# Side-chain swaps in a minibinder for a cyanobacterial protein

The target is a Dicer dsRNA-binding fold domain-containing protein from Cyanophyceae.

Target sequence: MIQTLLLTSFLFISQLPTLEPKFINLKNQLENQGFQIIIELPPKRGTYGLLREADKKIWINPVVFELHIGTQTLIHEAVHAAQVCAGKGKIKTLGLNIQPSNYARPFFMRYTDVHRQDLEREAYAVQTQPNSYELAVSLLQRYCK

Starting minibinder sequence: SEEERRRKRAIIAILRRIIKKQRKVIRFLRRKLRRVQGLGGDEPADPDDELYESLIPSHDPDVLQAIITYFELNVTATKAEIRELEEQLAQ

Structure prediction before any mutation:
Amino acid sequence: MIQTLLLTSFLFISQLPTLEPKFINLKNQLENQGFQIIIELPPKRGTYGLLREADKKIWINPVVFELHIGTQTLIHEAVHAAQVCAGKGKIKTLGLNIQPSNYARPFFMRYTDVHRQDLEREAYAVQTQPNSYELAVSLLQRYCK
Amino acid sequence: SEEERRRKRAIIAILRRIIKKQRKVIRFLRRKLRRVQGLGGDEPADPDDELYESLIPSHDPDVLQAIITYFELNVTATKAEIRELEEQLAQ
Repeated sequence: MIQTLLLTSFLFISQLPTLEPKFINLKNQLENQGFQIIIELPPKRGTYGLLREADKKIWINPVVFELHIGTQTLIHEAVHAAQVCAGKGKIKTLGLNIQPSNYARPFFMRYTDVHRQDLEREAYAVQTQPNSYELAVSLLQRYCK
Repeated sequence: SEEERRRKRAIIAILRRIIKKQRKVIRFLRRKLRRVQGLGGDEPADPDDELYESLIPSHDPDVLQAIITYFELNVTATKAEIRELEEQLAQ
């Protein structure tokens, strides 16, 4: 039973990662920088991705793979990871010169805390770019050394 | 090569299934948007509506519209990817 379940799970998992190589590579880079990626329901209800700064844990809600938005979700959290690295103890904005696509404004304008709003604005600025994956990787490399 | 063509057809099939699922999410979101705006949206439409409600619990019409736009852009991009693969298969 246990071996059969592992083999079955391996077949499903290997098919999913084959279709999302950018997710696997970004996950590996985040782990190399000390972040733990947890593909489980986040502790905050209604959340697709969540970074907890205190212990460098990143939750990815498994539903994002069912909705086929897993890579975009991890890119968003990777920007927060770079913000954690840049802050060296207190998460901070990176001062990026890019703007999010206009449609994404409701996702971050809803925050009344200006610091939180600015952090989310940066994550959506990266996430809504055509080269969002490459940008996220370069931000990790620049700030998480 | 015939192996490469078989792989491309398999990718197209997967992309079409993704589009179908994301369109169902968009239809749910449009019904929910009408409901929160007081413009109807009460009709039962899909057995999966309870699942989608739990996944997208927001009642903010601006957030719902942003999510709709997000999935519409994904569907458009995926359709373009299918067209490119179909052109490659026609050669």

Every structure and binding outcome here is a computational prediction, and none comes from an assay.

## Candidate 1: I18->M

In the binder's first helix, I18 rests against the target's H68. Swapping it for methionine seems to hurt predicted binding badly, and the binder no longer has a reliable placement. A long, flexible side chain may fit here less well than compact isoleucine. The starting sequence remains the best design so far.

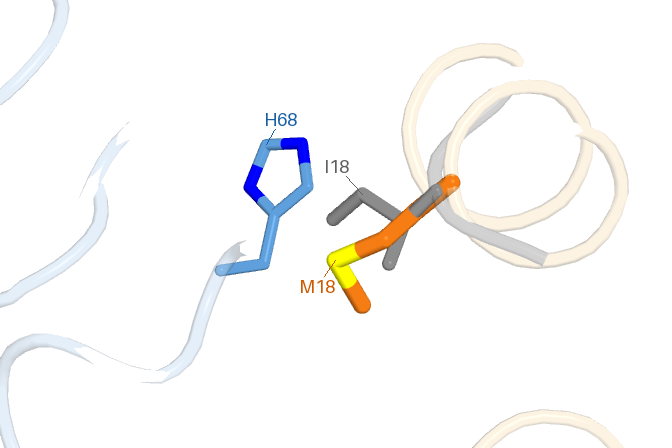
I18->M beside target H68, with the old side chain in gray, the new one in orange and target residues in blue. The close-ups each come from a single predicted structure, whose polar contacts are dashed; a bond that most other predictions lack is treated as absent in the text.

## Candidate 2: L73->F

L73, in the binder's third helix, touches the target's Y103. With L73->F, the prediction is probably a much worse binder, whose position on the target is uncertain. Two aromatic rings can pair well, but there may be too little room for that here.

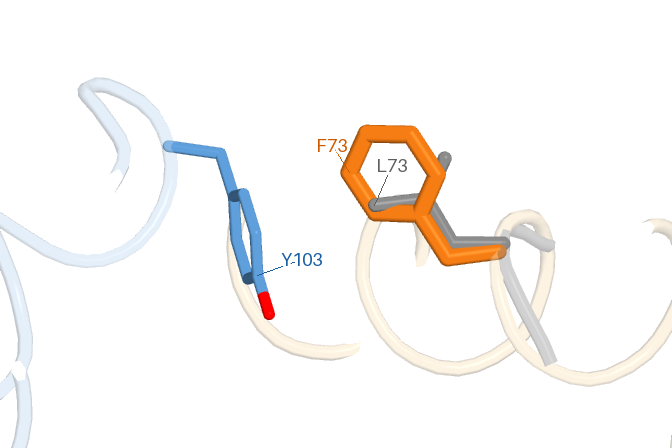
L73->F laid onto the earlier design's pose, next to target Y103.

## Candidate 3: T69->F

One helical turn away, binder T69 also leans on target Y103. Following T69->F, the complex is predicted to be far less stable. No dependable arrangement emerges, possibly because a large ring crowds a spot that holds a small threonine.

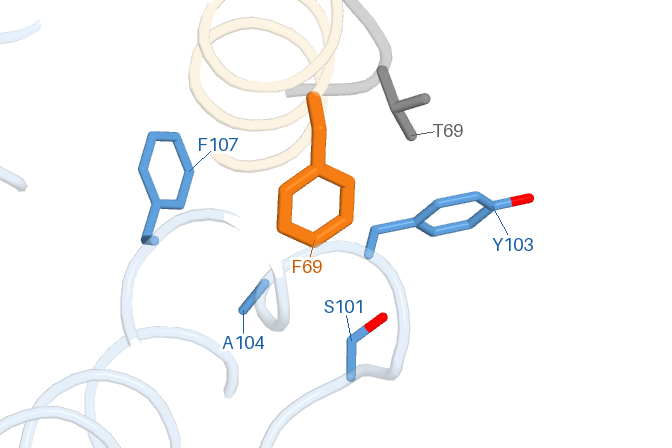
T69->F among target S101, Y103, A104 and F107.

## Candidate 4: L73->P

This candidate puts proline in place of binder L73, the leucine against target Y103. Once L73->P is made, the modelled interaction is severely undermined, leaving no trustworthy contacts to inspect. Proline lacks the backbone NH that a helix uses for hydrogen bonding. Leucine may suit this site because it favors a helix without phenylalanine's bulk.

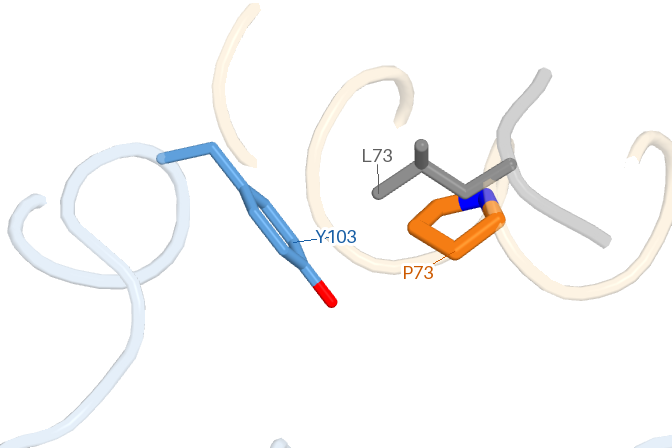
L73->P laid onto the earlier design's pose, beside target Y103.

## Candidate 5: A66->F

A66, in the binder's third helix, nestles against target P106 and F107. The swap A66->F seems to hurt predicted binding.

The new ring touches target F107, but the binder shifts. Its Q22 loses a hydrogen bond to the target's L67 backbone, while its D62 and I67 leave target P106 and F107, respectively. Gains elsewhere, including a hydrogen bond from binder Y70 to target T73, do not compensate. Alanine's small size probably lets the helix sit close.

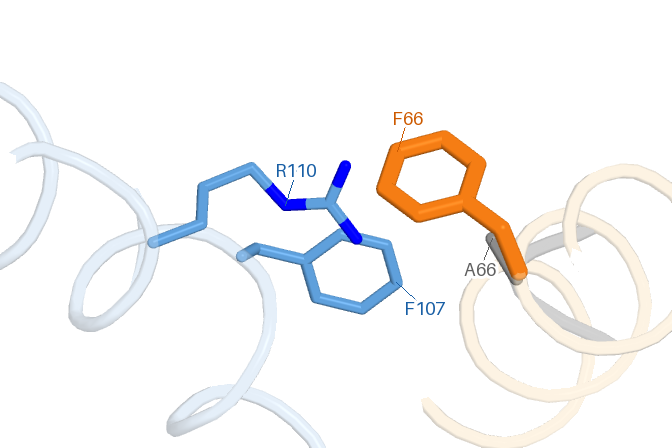
A66->F with target F107 and R110, the old binder laid onto the new pose.

## Candidate 6: D62->R

Early in the third helix, binder D62 lies against target P106. Reversing its charge with D62->R probably makes a much worse binder, according to the prediction, which finds no convincing way to dock it. Either arginine's length or its positive charge could be responsible.

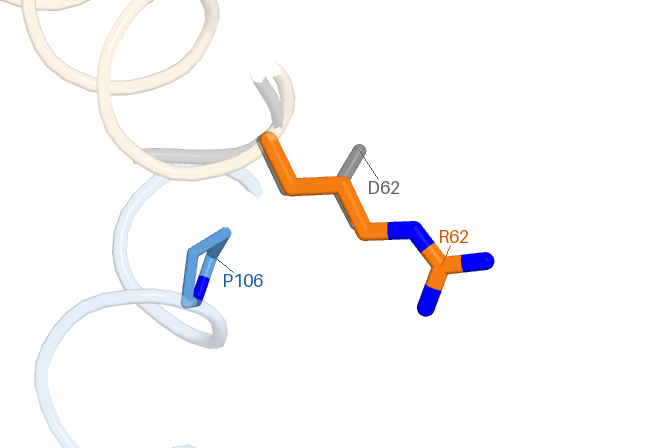
D62->R laid onto the earlier design's pose, near target P106.

## Candidate 7: L55->Q

In the binder's second helix, L55 touches target V63, and its backbone hydrogen-bonds to target Y48. Following L55->Q, the computed complex is much less stable and its geometry becomes unclear. Glutamine offers the same backbone, so the likelier problem is a polar amide on a greasy patch.

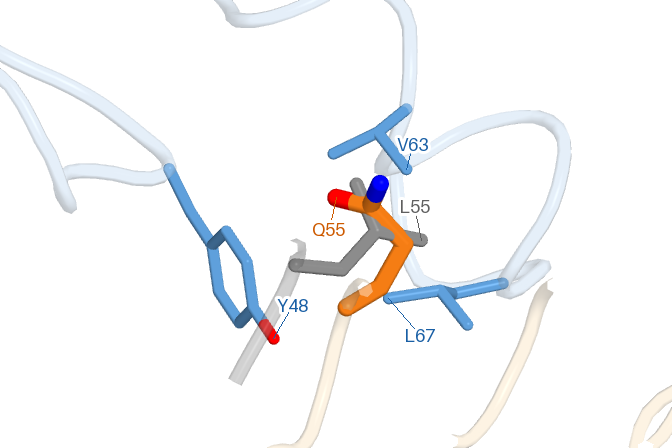
L55->Q with target Y48, V63 and L67.

## Candidate 8: D62->M

Here binder D62, the neighbor of target P106, becomes an uncharged methionine. Once the swap is made, the predicted interaction is greatly weakened, with no clear binding position. Since methionine and arginine both fare badly, positive charge alone is not the explanation. Aspartate's short reach may matter, as may its negative charge, which often stabilizes the start of a helix.

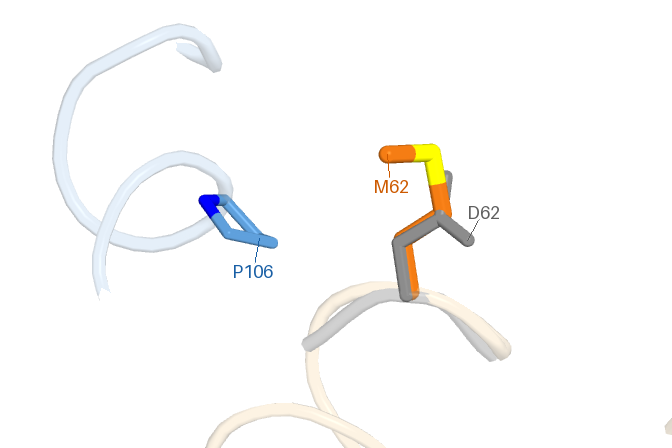
D62->M laid onto the earlier design's pose, near target P106.

## Candidate 9: Q22->F

Q22, in the binder's first helix, hydrogen-bonds to the backbone of target L67. Q22->F seems to do serious harm to predicted binding, and the model cannot place the binder with confidence. Phenylalanine's side chain cannot make that bond, which plausibly removes an anchor.

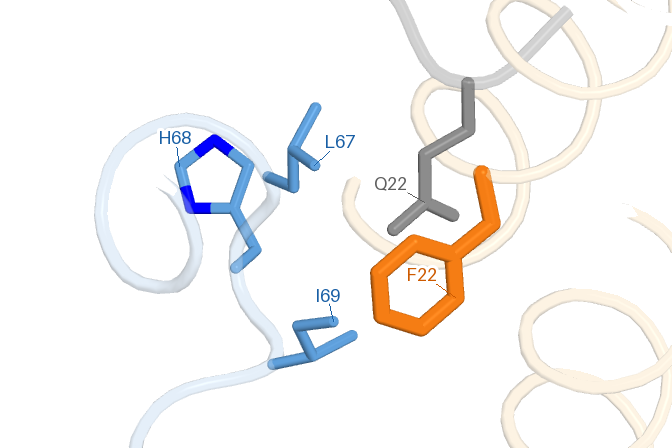
Q22->F beside target L67, H68 and I69.

## Candidate 10: K21->R

Next door, binder K21 only grazes target E66. K21->R keeps the positive charge. The result is expected to be a far worse binder, with no reliable docked structure. The original light contact does not explain so large an effect, and the starting sequence is still the best design so far.

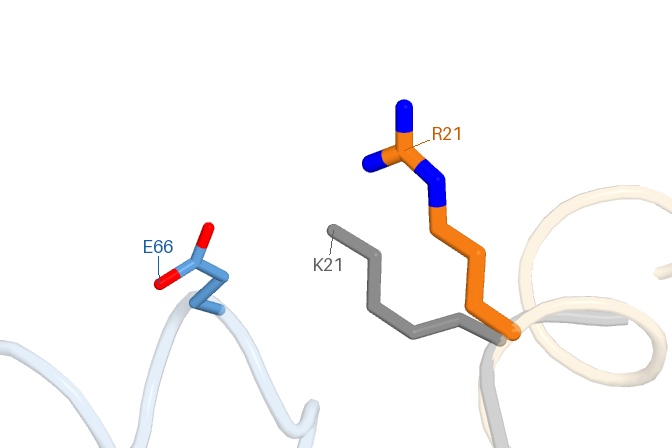
K21->R laid onto the earlier design's pose, by target E66.

## Candidate 11: Y70->F

Y70, in the binder's third helix, sits against target I69 and Y103. Following Y70->F, which removes only a hydroxyl group, the complex is predicted to be far more stable.

The ring keeps its contact with target I69 and gains no new partner, so contacts alone do not explain the improvement. Perhaps the hydroxyl is costly to bury without a good hydrogen bond. This becomes the best design so far, and later candidates carry F70.

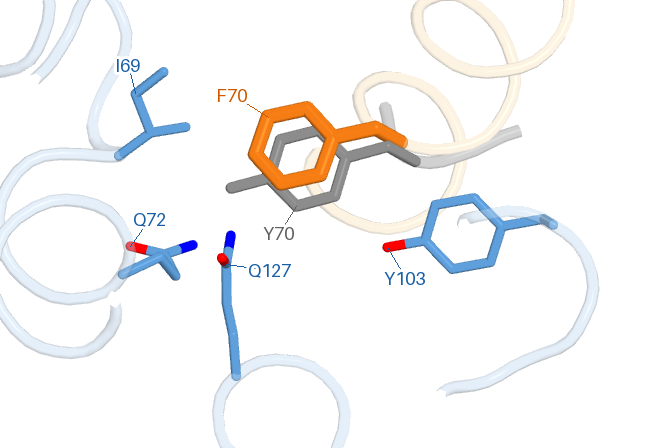
Y70->F among target I69, Q72, Y103 and Q127.

## Candidate 12: E81->S

Farther along the third helix, binder E81 hydrogen-bonds to target H68. Once E81->S is made, the modelled interaction is undermined. Serine holds no lasting contact with the target, presumably because it is too short to reach the histidine. E81 stays.

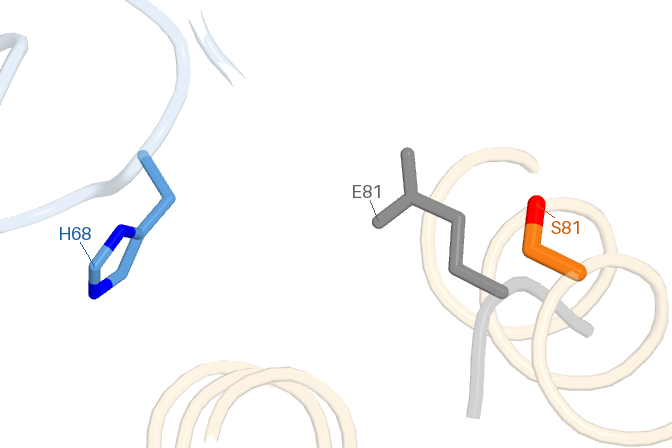
E81->S with target H68.

## Candidate 13: I18->V

Valine trims one carbon from binder I18, which touches target H68. The swap seems not to matter for predicted binding, and V18 keeps that contact. Given methionine's result in the starting design, this suggests a preference for compact side chains that branch near the backbone. The best design so far retains I18.

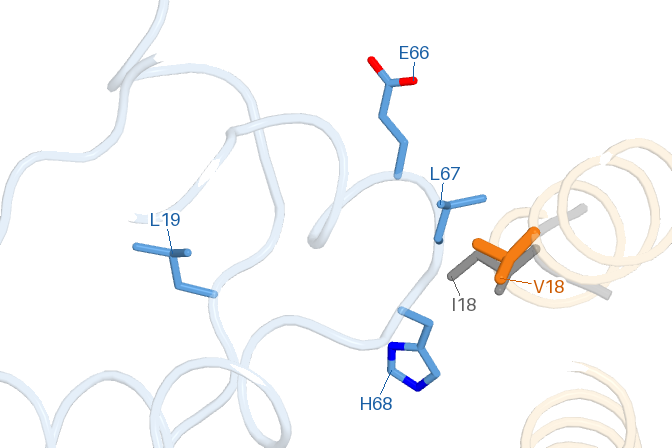
I18->V with target L19, E66, L67 and H68.

## Candidate 14: S54->E

S54, in the binder's second helix, just brushes target R45 and G46. With S54->E, the prediction is probably a better binder.

Glutamate lies along target R45 and forms a salt bridge with it, a likely source of the gain. Elsewhere, binder I14, I18 and K21 all pick up contact with target F12, which may also contribute. E54 joins F70 in the best design so far.

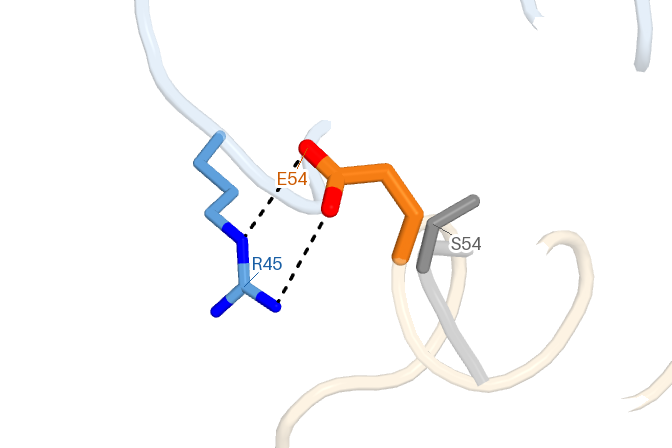
S54->E beside target R45.

## Candidate 15: L51->S

Also in the second helix, binder L51 touches M1 and L5 at the target's N-terminal end. Following L51->S, the computed complex is about equally stable. Serine still meets M1 but not L5, suggesting that this hydrophobic contact contributes little. The swap is not carried forward.

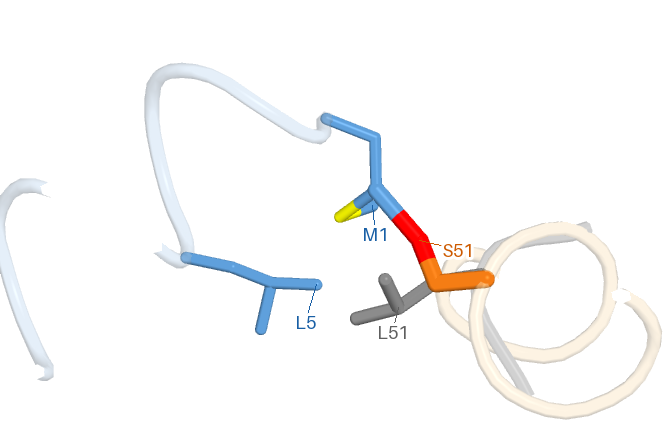
L51->S with target M1 and L5.

## Candidate 16: I11->Q

I11, in the binder's first helix, rests on target T18. Once I11->Q is made, the predicted interaction is weakened. Glutamine merely skims target P17, while binder I14 loses target F12 and L19, and binder I18 also loses F12. Isoleucine may help seat this whole hydrophobic stretch, and it stays.

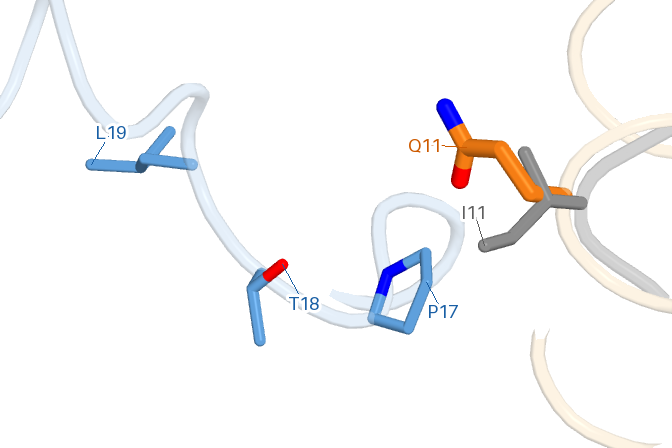
I11->Q near target P17, T18 and L19.

## Candidate 17: E54->M

This swap replaces binder E54, the salt-bridge partner of target R45, with methionine. It seems to hurt predicted binding. Methionine finds no consistent partner, and binder L51 loses touch with target M1. Glutamate outperforms both short serine and long, neutral methionine, so its charge probably matters more than length alone. E54 is kept.

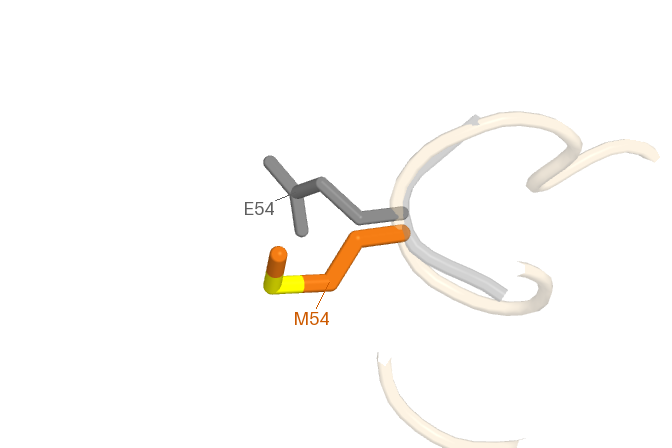
E54->M, with the old binder laid onto the new pose.

## Candidate 18: Q22->E

Binder Q22 touches target L67 and hydrogen-bonds to its backbone. Q22->E keeps the shape but exchanges an amide for a carboxylate. The model points to a much worse binder that it cannot position reliably. Like phenylalanine, charged glutamate has no side-chain hydrogen to donate to a backbone carbonyl, which could explain both results. Q22 remains.

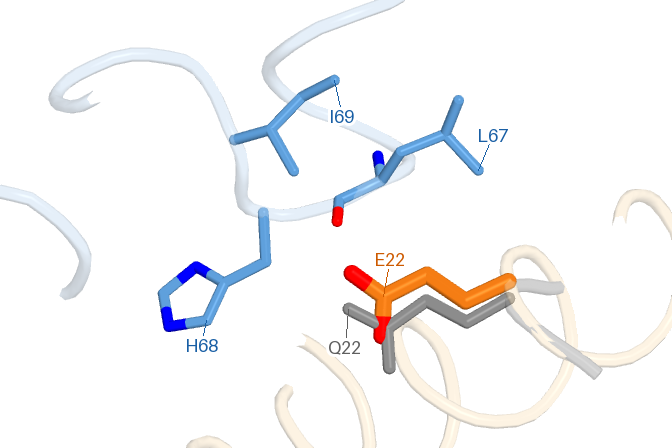
Q22->E laid onto the earlier design's pose, with target L67, H68 and I69.

## Candidate 19: I67->E

In the binder's third helix, I67 leans against target F107. Following I67->E, the complex is predicted to be more stable.

Glutamate still touches F107, and now also contacts and hydrogen-bonds to target Y48, which loses its bond to the binder's L55 backbone. Binder V25 gains contact with target L67, binder P57 meets target R45, and the backbones of binder E54 and target G46 form a hydrogen bond. Glutamate probably suits the site because its carbon stem can lie against a ring while its tip accepts a bond from tyrosine's hydroxyl. The swap is kept.

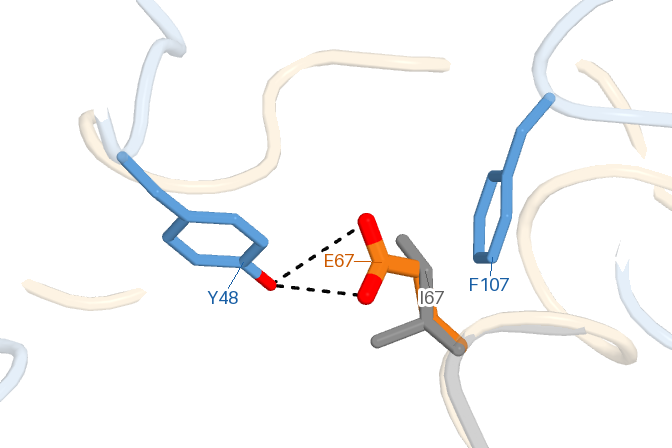
I67->E with target Y48 and F107.

## The best design overall

Candidate 19 combines Y70->F, S54->E and I67->E. It is predicted to bind far better than the starting design, and its interface is modelled with confidence.

Final sequence: SEEERRRKRAIIAILRRIIKKQRKVIRFLRRKLRRVQGLGGDEPADPDDELYEELIPSHDPDVLQAEITFFELNVTATKAEIRELEEQLAQ

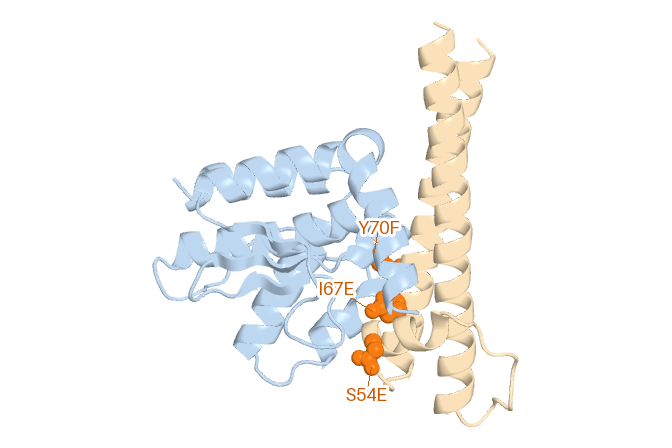
The whole final complex, with the target in pale blue, the binder in pale orange and the side chains from S54->E, I67->E and Y70->F as orange spheres.

## What this target wants from a binder

The predictions favor a closely fitted third helix. Binder F70 and F71 cover target I69, with phenylalanine much preferred to tyrosine at position 70. Small A66 fits against target P106 and F107, while binder T69 and L73 meet target Y103. On the other helices, the favored hydrophobic side chains are isoleucine at 11, isoleucine or valine at 18, and leucine at 55.

Around these, the predictions favor polar groups with specific partners: binder Q22 for the target's L67 backbone, and glutamates at binder positions 54, 67 and 81 for target R45, Y48 and H68, respectively. Binder D62 and K21 also outperform the replacements tried, for less clear reasons.

The predictions argue against bulky rings at binder positions 66, 69 and 73, proline within the third helix, and glutamine in place of I11 or L55. They also disfavor giving up the hydrogen-bond donor at 22 or the acidic side chains at 54, 62 and 81.